A binder for the DUF306 domain-containing protein of Corynebacterium has to satisfy two kinds of chemistry at one site. Part of the surface consists of strands bearing aromatic and aliphatic side chains, while the loops around them present acids, hydroxyls and exposed backbone. Covering the nonpolar groups displaces water from their polar neighbours, which then need new hydrogen-bond partners.

The target sequence is: MNRTHLAATSVLPLALLLTACGSDIVKMTDSTWLVSDIYTAPNEQHAISDLVISQPSLDFGKSSLTGYSGCVPFTGRAEFFLNGEKSSVLDANYMTLSALDFDKLPDDCQGQELIVHEQLVDLLPGSFDISRTSASEILLTSDVDELDRPSIRLISWIAPTP

The starting design is a 67-residue minibinder: QKQRIDPEERPFMTRWLGKKIDLLIRRLRARGVEVPDLPLEIDESTMTAAERHFYQNFKLFVRLMAQ

Backbone model:
């Protein structure tokens, strides 16, 4: 984009005036990421958006993770890599999560909220491929030696910004 | 300012929040809790911790959208 938005004809105002969402990806550090789905096995996966009252979420820092499991907040350590070399969170296609610390469960954590909490406790410690399925959507795929690798689908709380 | 929701930019969030508040109301009514017509005044002692977490976020969201 040149003058802010195209040149010479009238394409310039279209790009600029739209200030369209979706021209760039939502950076991992710029949004809370809602856990929309957890894929552990073909017949165990459910769309979390409709089943839990308080959506699980992740927030990424430069070397940290904080989040909410559906029942409790948690923290963790994150390390980011690009093609096998250490990188910033913004460039990474791979990460390792460690030192996960979940708050004590309240007695009334039950049902679908408990199931999702336990899935996150089991899945989050470890290594993941980071892939983009859209400007506002990330898929974390567990790097484990299994045919059907577990994965976590994240949807940005905010829209992509130009 | 950033709290305004453009239907084309944030349709998931608007529908999602609507589904969640409807779910909360159904859970509370199933437990015998009287829910007012405008669910901003529900007694939080009637809720689980996860329900309160959602409900507080919902109230904050509604306040921000009303500005």

Every structure and outcome here reflects a computed view of the interface, and none is a laboratory measurement.

In the starting design, the binder's first helix sets M13 and W16 against target W157, while its K19 and R27 form salt bridges with target D50 and E113, respectively. The second helix brings H53 to target Y68, F54 to target I53 and F61 to target W157. All substitutions are in the binder.

The first mutant, E9N, is a large predicted improvement on the starting design. The glutamate, in the first helix, only grazes target A159, whereas asparagine lies against target W157 and hydrogen-bonds to its backbone. The binder shifts, and R4 and D6 in its N-terminal loop pair backbone to backbone with target A159 and W157. A shorter, neutral side chain that can donate a hydrogen bond plausibly lets this loop settle along the strand. The mutant becomes the current lead.

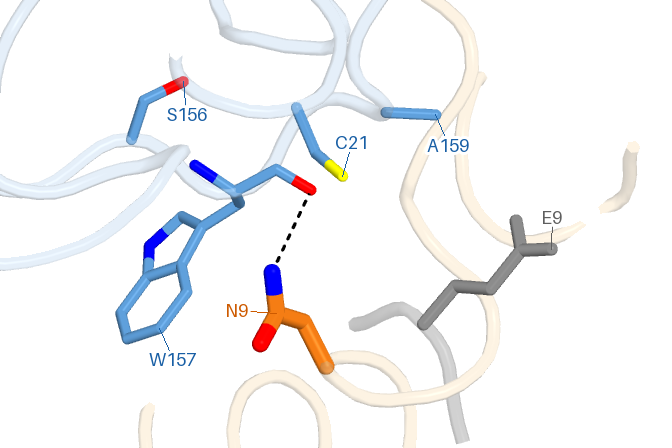
E9N, with the old side chain in gray, the new one in orange, and target C21, S156, W157 and A159 in blue. In every panel, a dashed line is a polar contact in that particular model; the discussion ignores those that don't recur across predictions.

When K20W and H53V are applied together, predicted binding weakens sharply. In the current lead, K20 hydrogen-bonds to the backbone of target D50 and V52, and H53 bonds to target S54 while touching target Y68. Tryptophan is much bulkier than lysine, and the valine side chain cannot hydrogen-bond, but the mutant cannot be placed reliably and either change could be responsible.

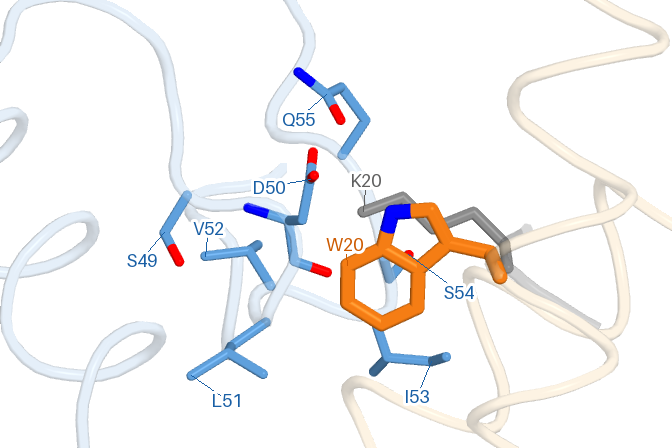
K20W, laid onto the earlier pose, beside target residues S49 to Q55.

In the computational screen, F12H is predicted to weaken binding. Both rings rest against target W157 from the first helix, so the contacts do not explain the loss. The more polar imidazole may be a poorer partner for a nonpolar surface.

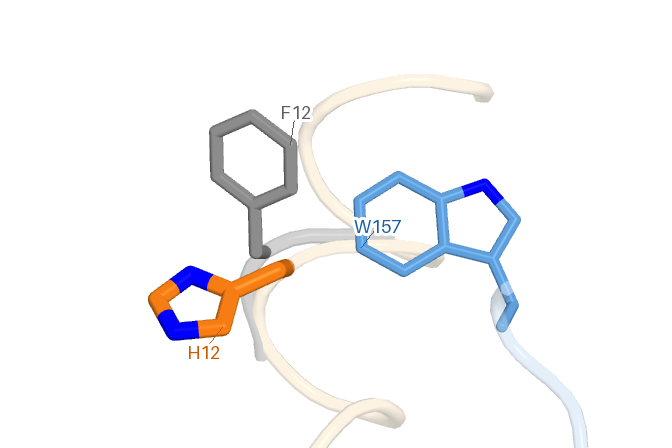
F12H beside target W157.

Following L17F, the binder is expected to hold the target more tightly. Leucine at this first-helix position makes no lasting contact, but phenylalanine reaches target W157, probably because its ring extends farther. The binder's N-terminal loop also engages more fully, with K2 pairing with the backbone of target T161 and Q3 meeting target I158, although N9 no longer lies against target W157. L17F joins E9N in the current lead.

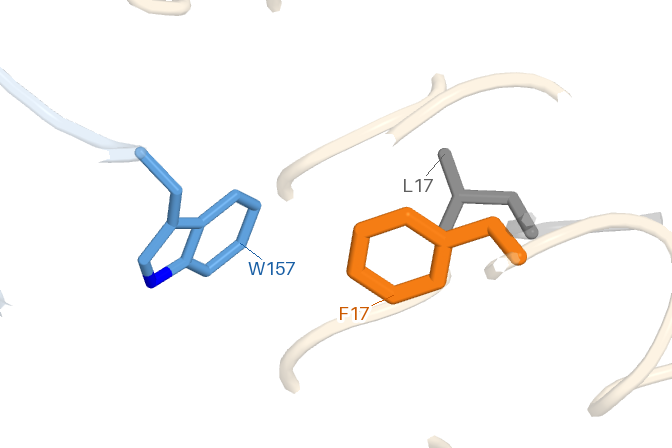
L17F beside target W157.

The modelled interaction of the N9Y mutant loses much of the current lead's strength. Asparagine here bonds to the backbone of target S156; tyrosine instead bonds to target S136 and touches target A159. Binder K2 and R4 lose their backbone pairing with target T161 and A159, suggesting that the large ring finds new partners at the expense of the loop's alignment.

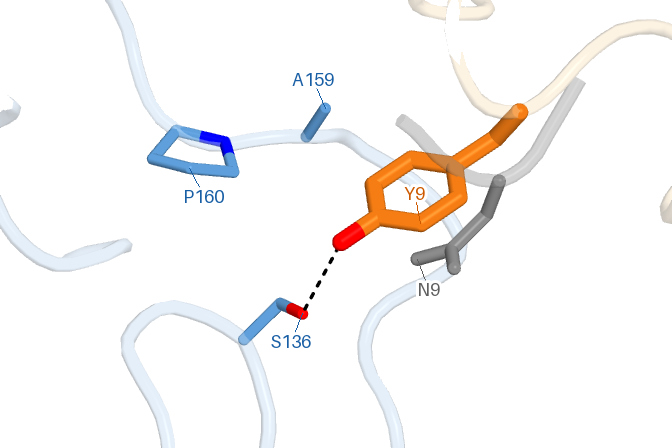
N9Y, with the old binder laid onto the new pose, near target S136, A159 and P160.

For F12M, the conclusion is that predicted binding deteriorates greatly. In the current lead F12 sits against target I155, and methionine keeps that contact. The losses occur farther along the chain, where binder K2 and R4 release target T161 and P162. A rigid ring may support the N-terminal arrangement better than a flexible thioether does.

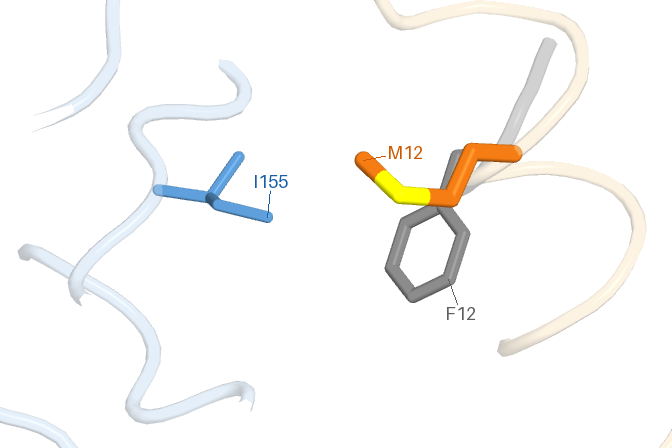
F12M beside target I155.

K20H represents no appreciable predicted change from the current lead. Lysine bonds to the backbone of target D50 and V52, while histidine bonds to that of target V52 and I53 and still touches D50. Hydrogen bonding to this loop therefore seems possible without a full positive charge. The current lead keeps lysine.

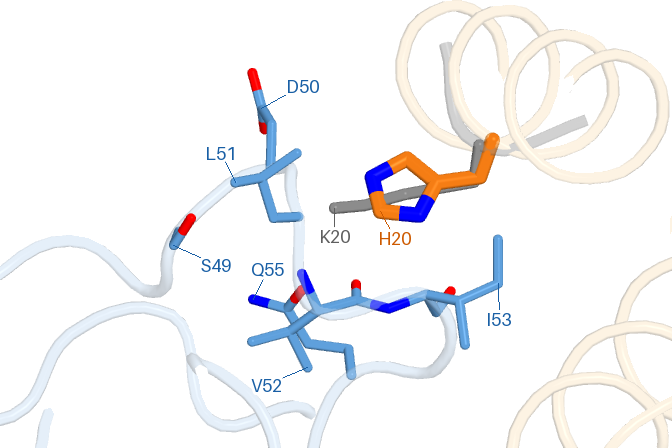
K20H among target S49, D50, L51, V52, I53 and Q55.

With R4N and K20W applied, the hold on the target is computed to weaken severely. The original R4 pairs with the backbone of target A159 and lies along target T161 and P162, while K20 engages the backbone of target D50 and V52. No dependable arrangement emerges for the mutant. Both mutants containing K20W fare badly, which casts suspicion on tryptophan there, although neither isolates it.

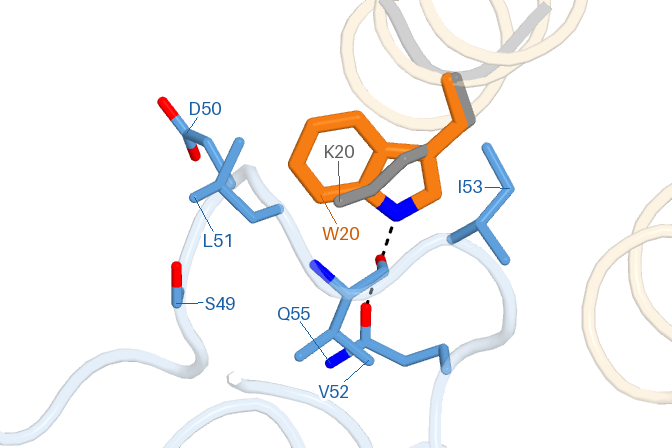
K20W with target S49, D50, L51, V52, I53 and Q55.

The screen predicts weaker binding for F61M. Phenylalanine reaches target W157 from the second helix, whereas methionine finds no consistent partner. Binder N9 and F12 move into contact with that tryptophan, but K2 and R4 lose their hold on target T161 and P162. The cost may lie in this wider rearrangement, since K20H also loses the F61 contact without an evident penalty.

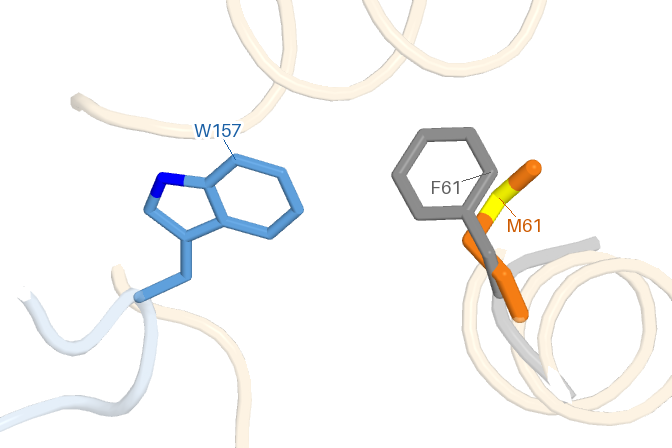
F61M near target W157.

After M13A and W16F, the binder is expected to bind far less tightly. Methionine spans target L34 and W157, and alanine is too short to replace it. At position 16, phenylalanine touches target L34 and Q55 but lacks the indole nitrogen needed to keep the hydrogen bond to Q55. The binder shifts, again releasing contacts with target T161 and P162. Lost nonpolar cover is a plausible cause, though the two substitutions cannot be separated.

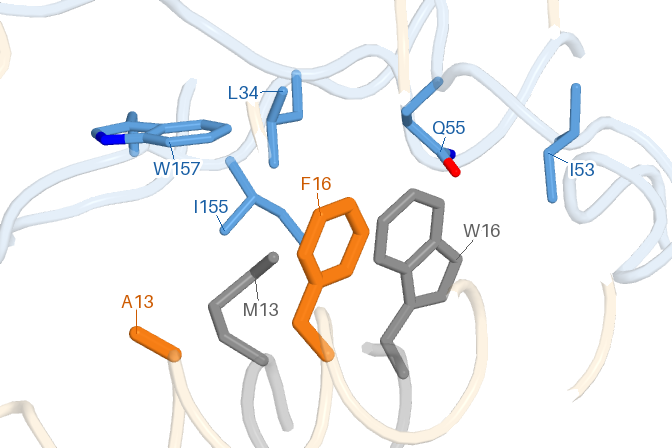
M13A and W16F with target L34, I53, Q55, I155 and W157.

The interaction made by the mutant carrying D6P and W16L gains predicted strength over the current lead. In the N-terminal loop, proline gives up the aspartate residue's hydrogen bonds to target S136, S156 and W157 but stays against the latter two. Leucine likewise keeps contact with target Q55 without bonding to it. Elsewhere, binder K2 adds a hydrogen bond to target T161, N9 bonds to target S136, and M13 reaches target I155. Proline may stiffen the loop in a useful shape, or leucine may fit more easily. Both are carried into the current lead.

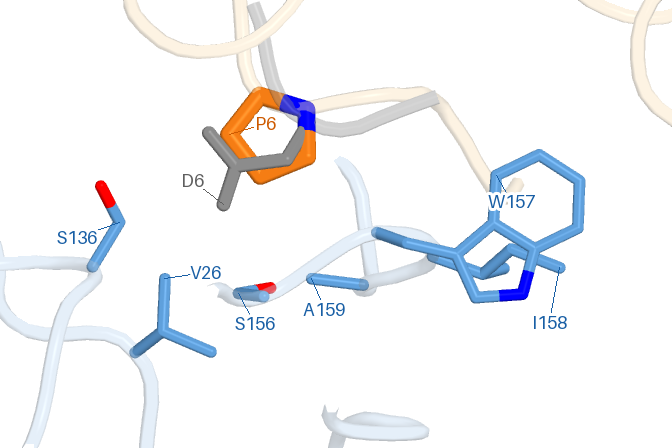
D6P with target S136 and residues S156 to A159.

The result for A50Q with N57Q is that predicted binding holds about steady. Both lie in the second helix. Alanine only skims the surface, while Q50 touches target C71 and hydrogen-bonds to target D108; position 57 stays against target W157. The new polar bonds may merely repay the cost of removing water, and neither substitution is retained.

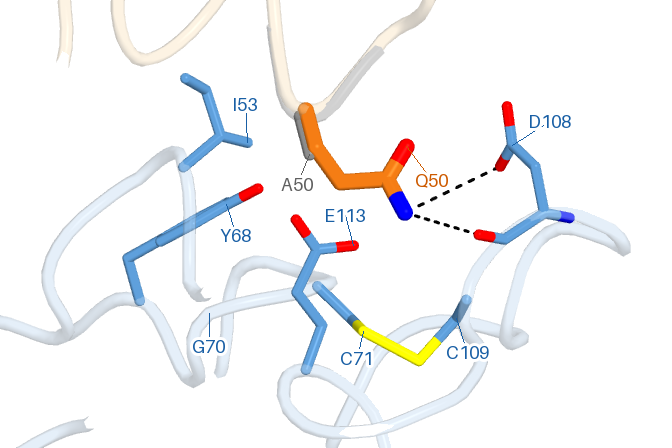
A50Q among target I53, Y68, G70, C71, D108, C109 and E113.

Q3W with T48R is a large predicted regression from the current lead. Both original residues occupy binder loops, Q3 against target I158 and T48 against target D108. Tryptophan beside an isoleucine and arginine beside an acid look complementary, yet the mutant has no trustworthy modelled position, so the cause remains unresolved.

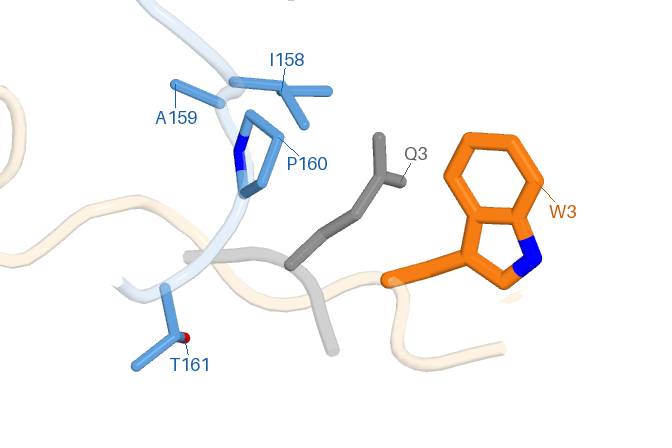
Q3W, laid onto the earlier pose, beside target residues I158 to T161.

When I5Y and F54Y are introduced, modelled binding falls steeply. Position 5 still touches target W157, and position 54 still covers target I53 and S54, although its backbone hydrogen bond to S54 disappears. Binder R4 also leaves target P162, and P6 leaves target W157. The larger, more polar side chains may disturb a close fit, but these modest changes do not fully explain the size of the loss.

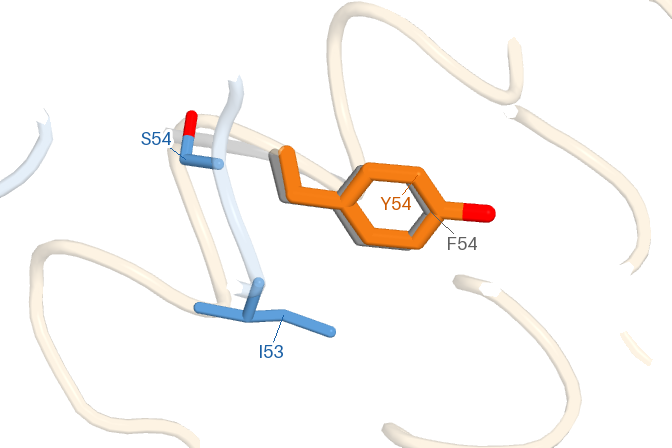
F54Y beside target I53 and S54.

In the screen, K2P with M13L is predicted to leave binding essentially unchanged. Position 2 bonds to target T161 through its backbone, and proline, which retains the carbonyl, preserves that arrangement. Leucine at 13 keeps target W157 while giving up target L34 and I155, which suggests that some of methionine's reach is dispensable. The current lead is unaltered.

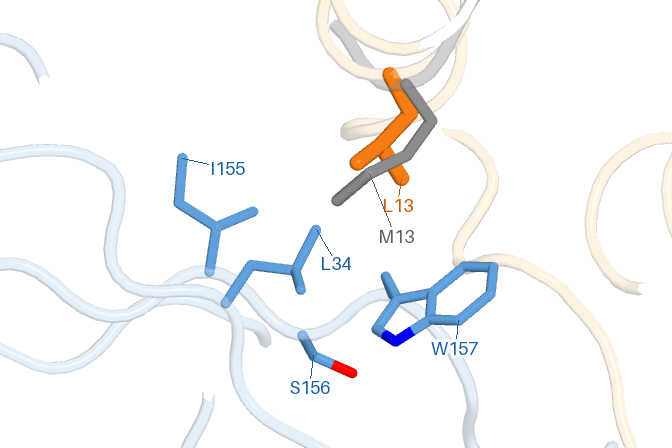
M13L with target L34, I155, S156 and W157.

Following A49V, the binder is expected to bind about as tightly as the current lead. At the start of the second helix, either side chain only brushes target D108, so the added methyl groups apparently have little to bury. Alanine stays.

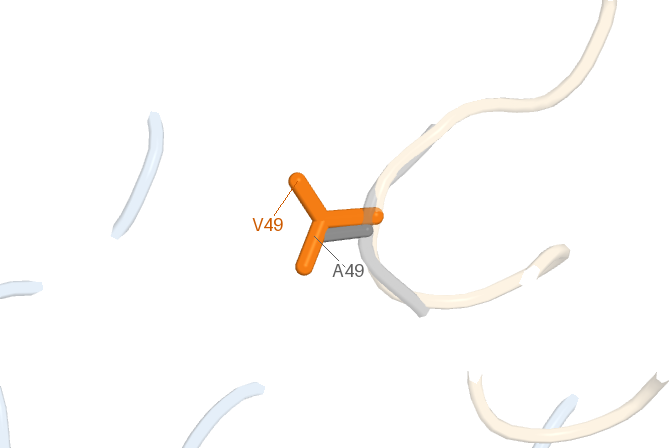
A49V, with no target residue close enough to be drawn.

The N9P mutant's computed interaction is far weaker than that of the current lead. Asparagine bonds to target S136 and the backbone of target S156 and touches target I155, whereas proline makes only glancing contact with target W157. The binder shifts and its R10 takes over those polar partners, but K2 and Q3 detach from target T161 and I158. As with tyrosine, losing the compact amide appears to misalign the N-terminal loop.

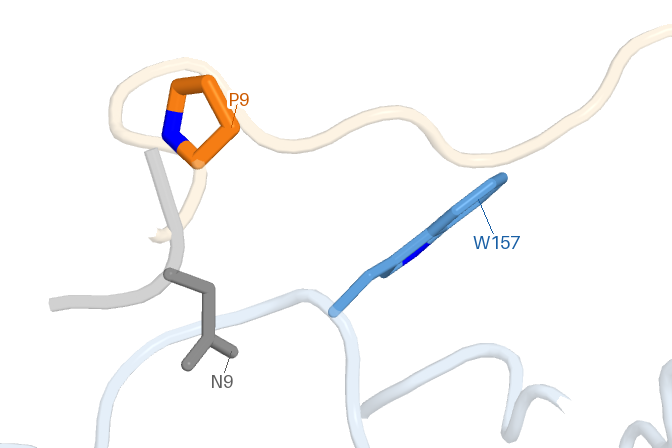
N9P, with the old binder laid onto the new pose, near target W157.

For F61L, the finding is that predicted binding stays roughly level. Leucine maintains the contact with target W157 that methionine failed to keep in an earlier lead, although binder I5 loses its own contact with that residue. An aromatic ring thus seems unnecessary at 61. The substitution is not carried forward.

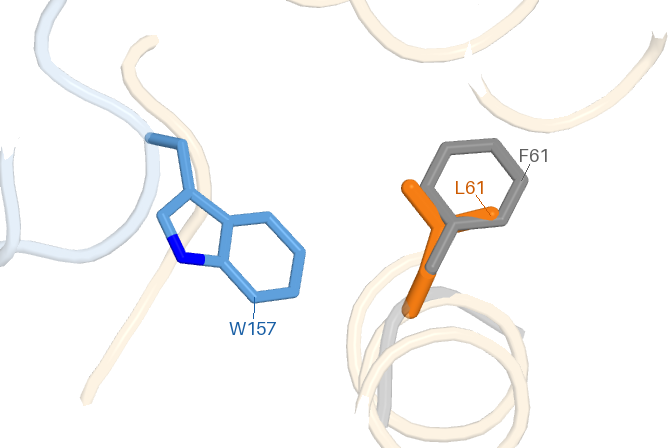
F61L beside target W157.

The best design overall combines D6P, E9N, W16L and L17F. It is predicted to bind far better than the starting design, and its interface is modelled with confidence.

Its sequence is: QKQRIPPENRPFMTRLFGKKIDLLIRRLRARGVEVPDLPLEIDESTMTAAERHFYQNFKLFVRLMAQ

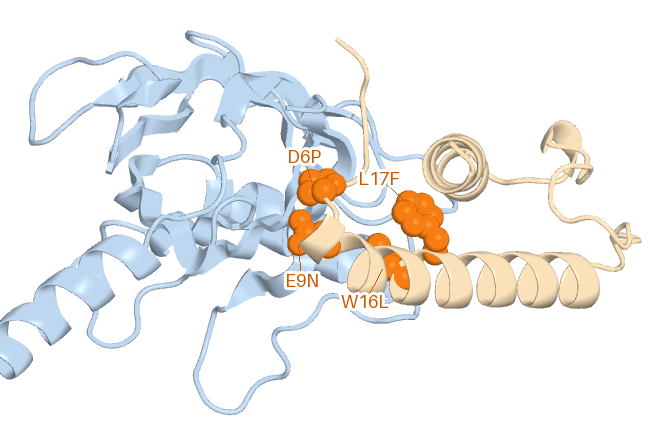
The final complex, with the target in pale blue, the binder in pale orange and the side chains that differ from the start as orange spheres.

The predictions favor a binder that lays its N-terminal loop along the target's C-terminal segment, with the backbones of positions 2 and 4 bonded to target T161 and A159. Many weaker mutants lose part of this pairing. A compact amide at binder position 9 appears to support it, and proline at 6 is favored in combination with leucine at 16. Around target L34, I155 and W157, the preference is for nonpolar cover: phenylalanine at binder positions 12 and 17, methionine or perhaps leucine at 13, and phenylalanine or leucine at 61. At the target loop around I53, the favored arrangement has lysine or histidine at 20 bonding to backbone, alongside binder H53 and F54. The salt bridges from binder K19 and R27 persist, though their contribution is untested.

The predictions disfavor glutamate, tyrosine or proline at binder position 9, histidine or methionine at 12, and methionine at 61. Tryptophan at 20, alanine at 13, and the pairs Q3W with T48R and I5Y with F54Y also warrant caution, on the evidence of double mutants alone. The larger side chains tried at 49 and 50 bring no predicted benefit, so the priority is to cover the target's nonpolar strand surface while keeping the adjoining backbone pairing intact.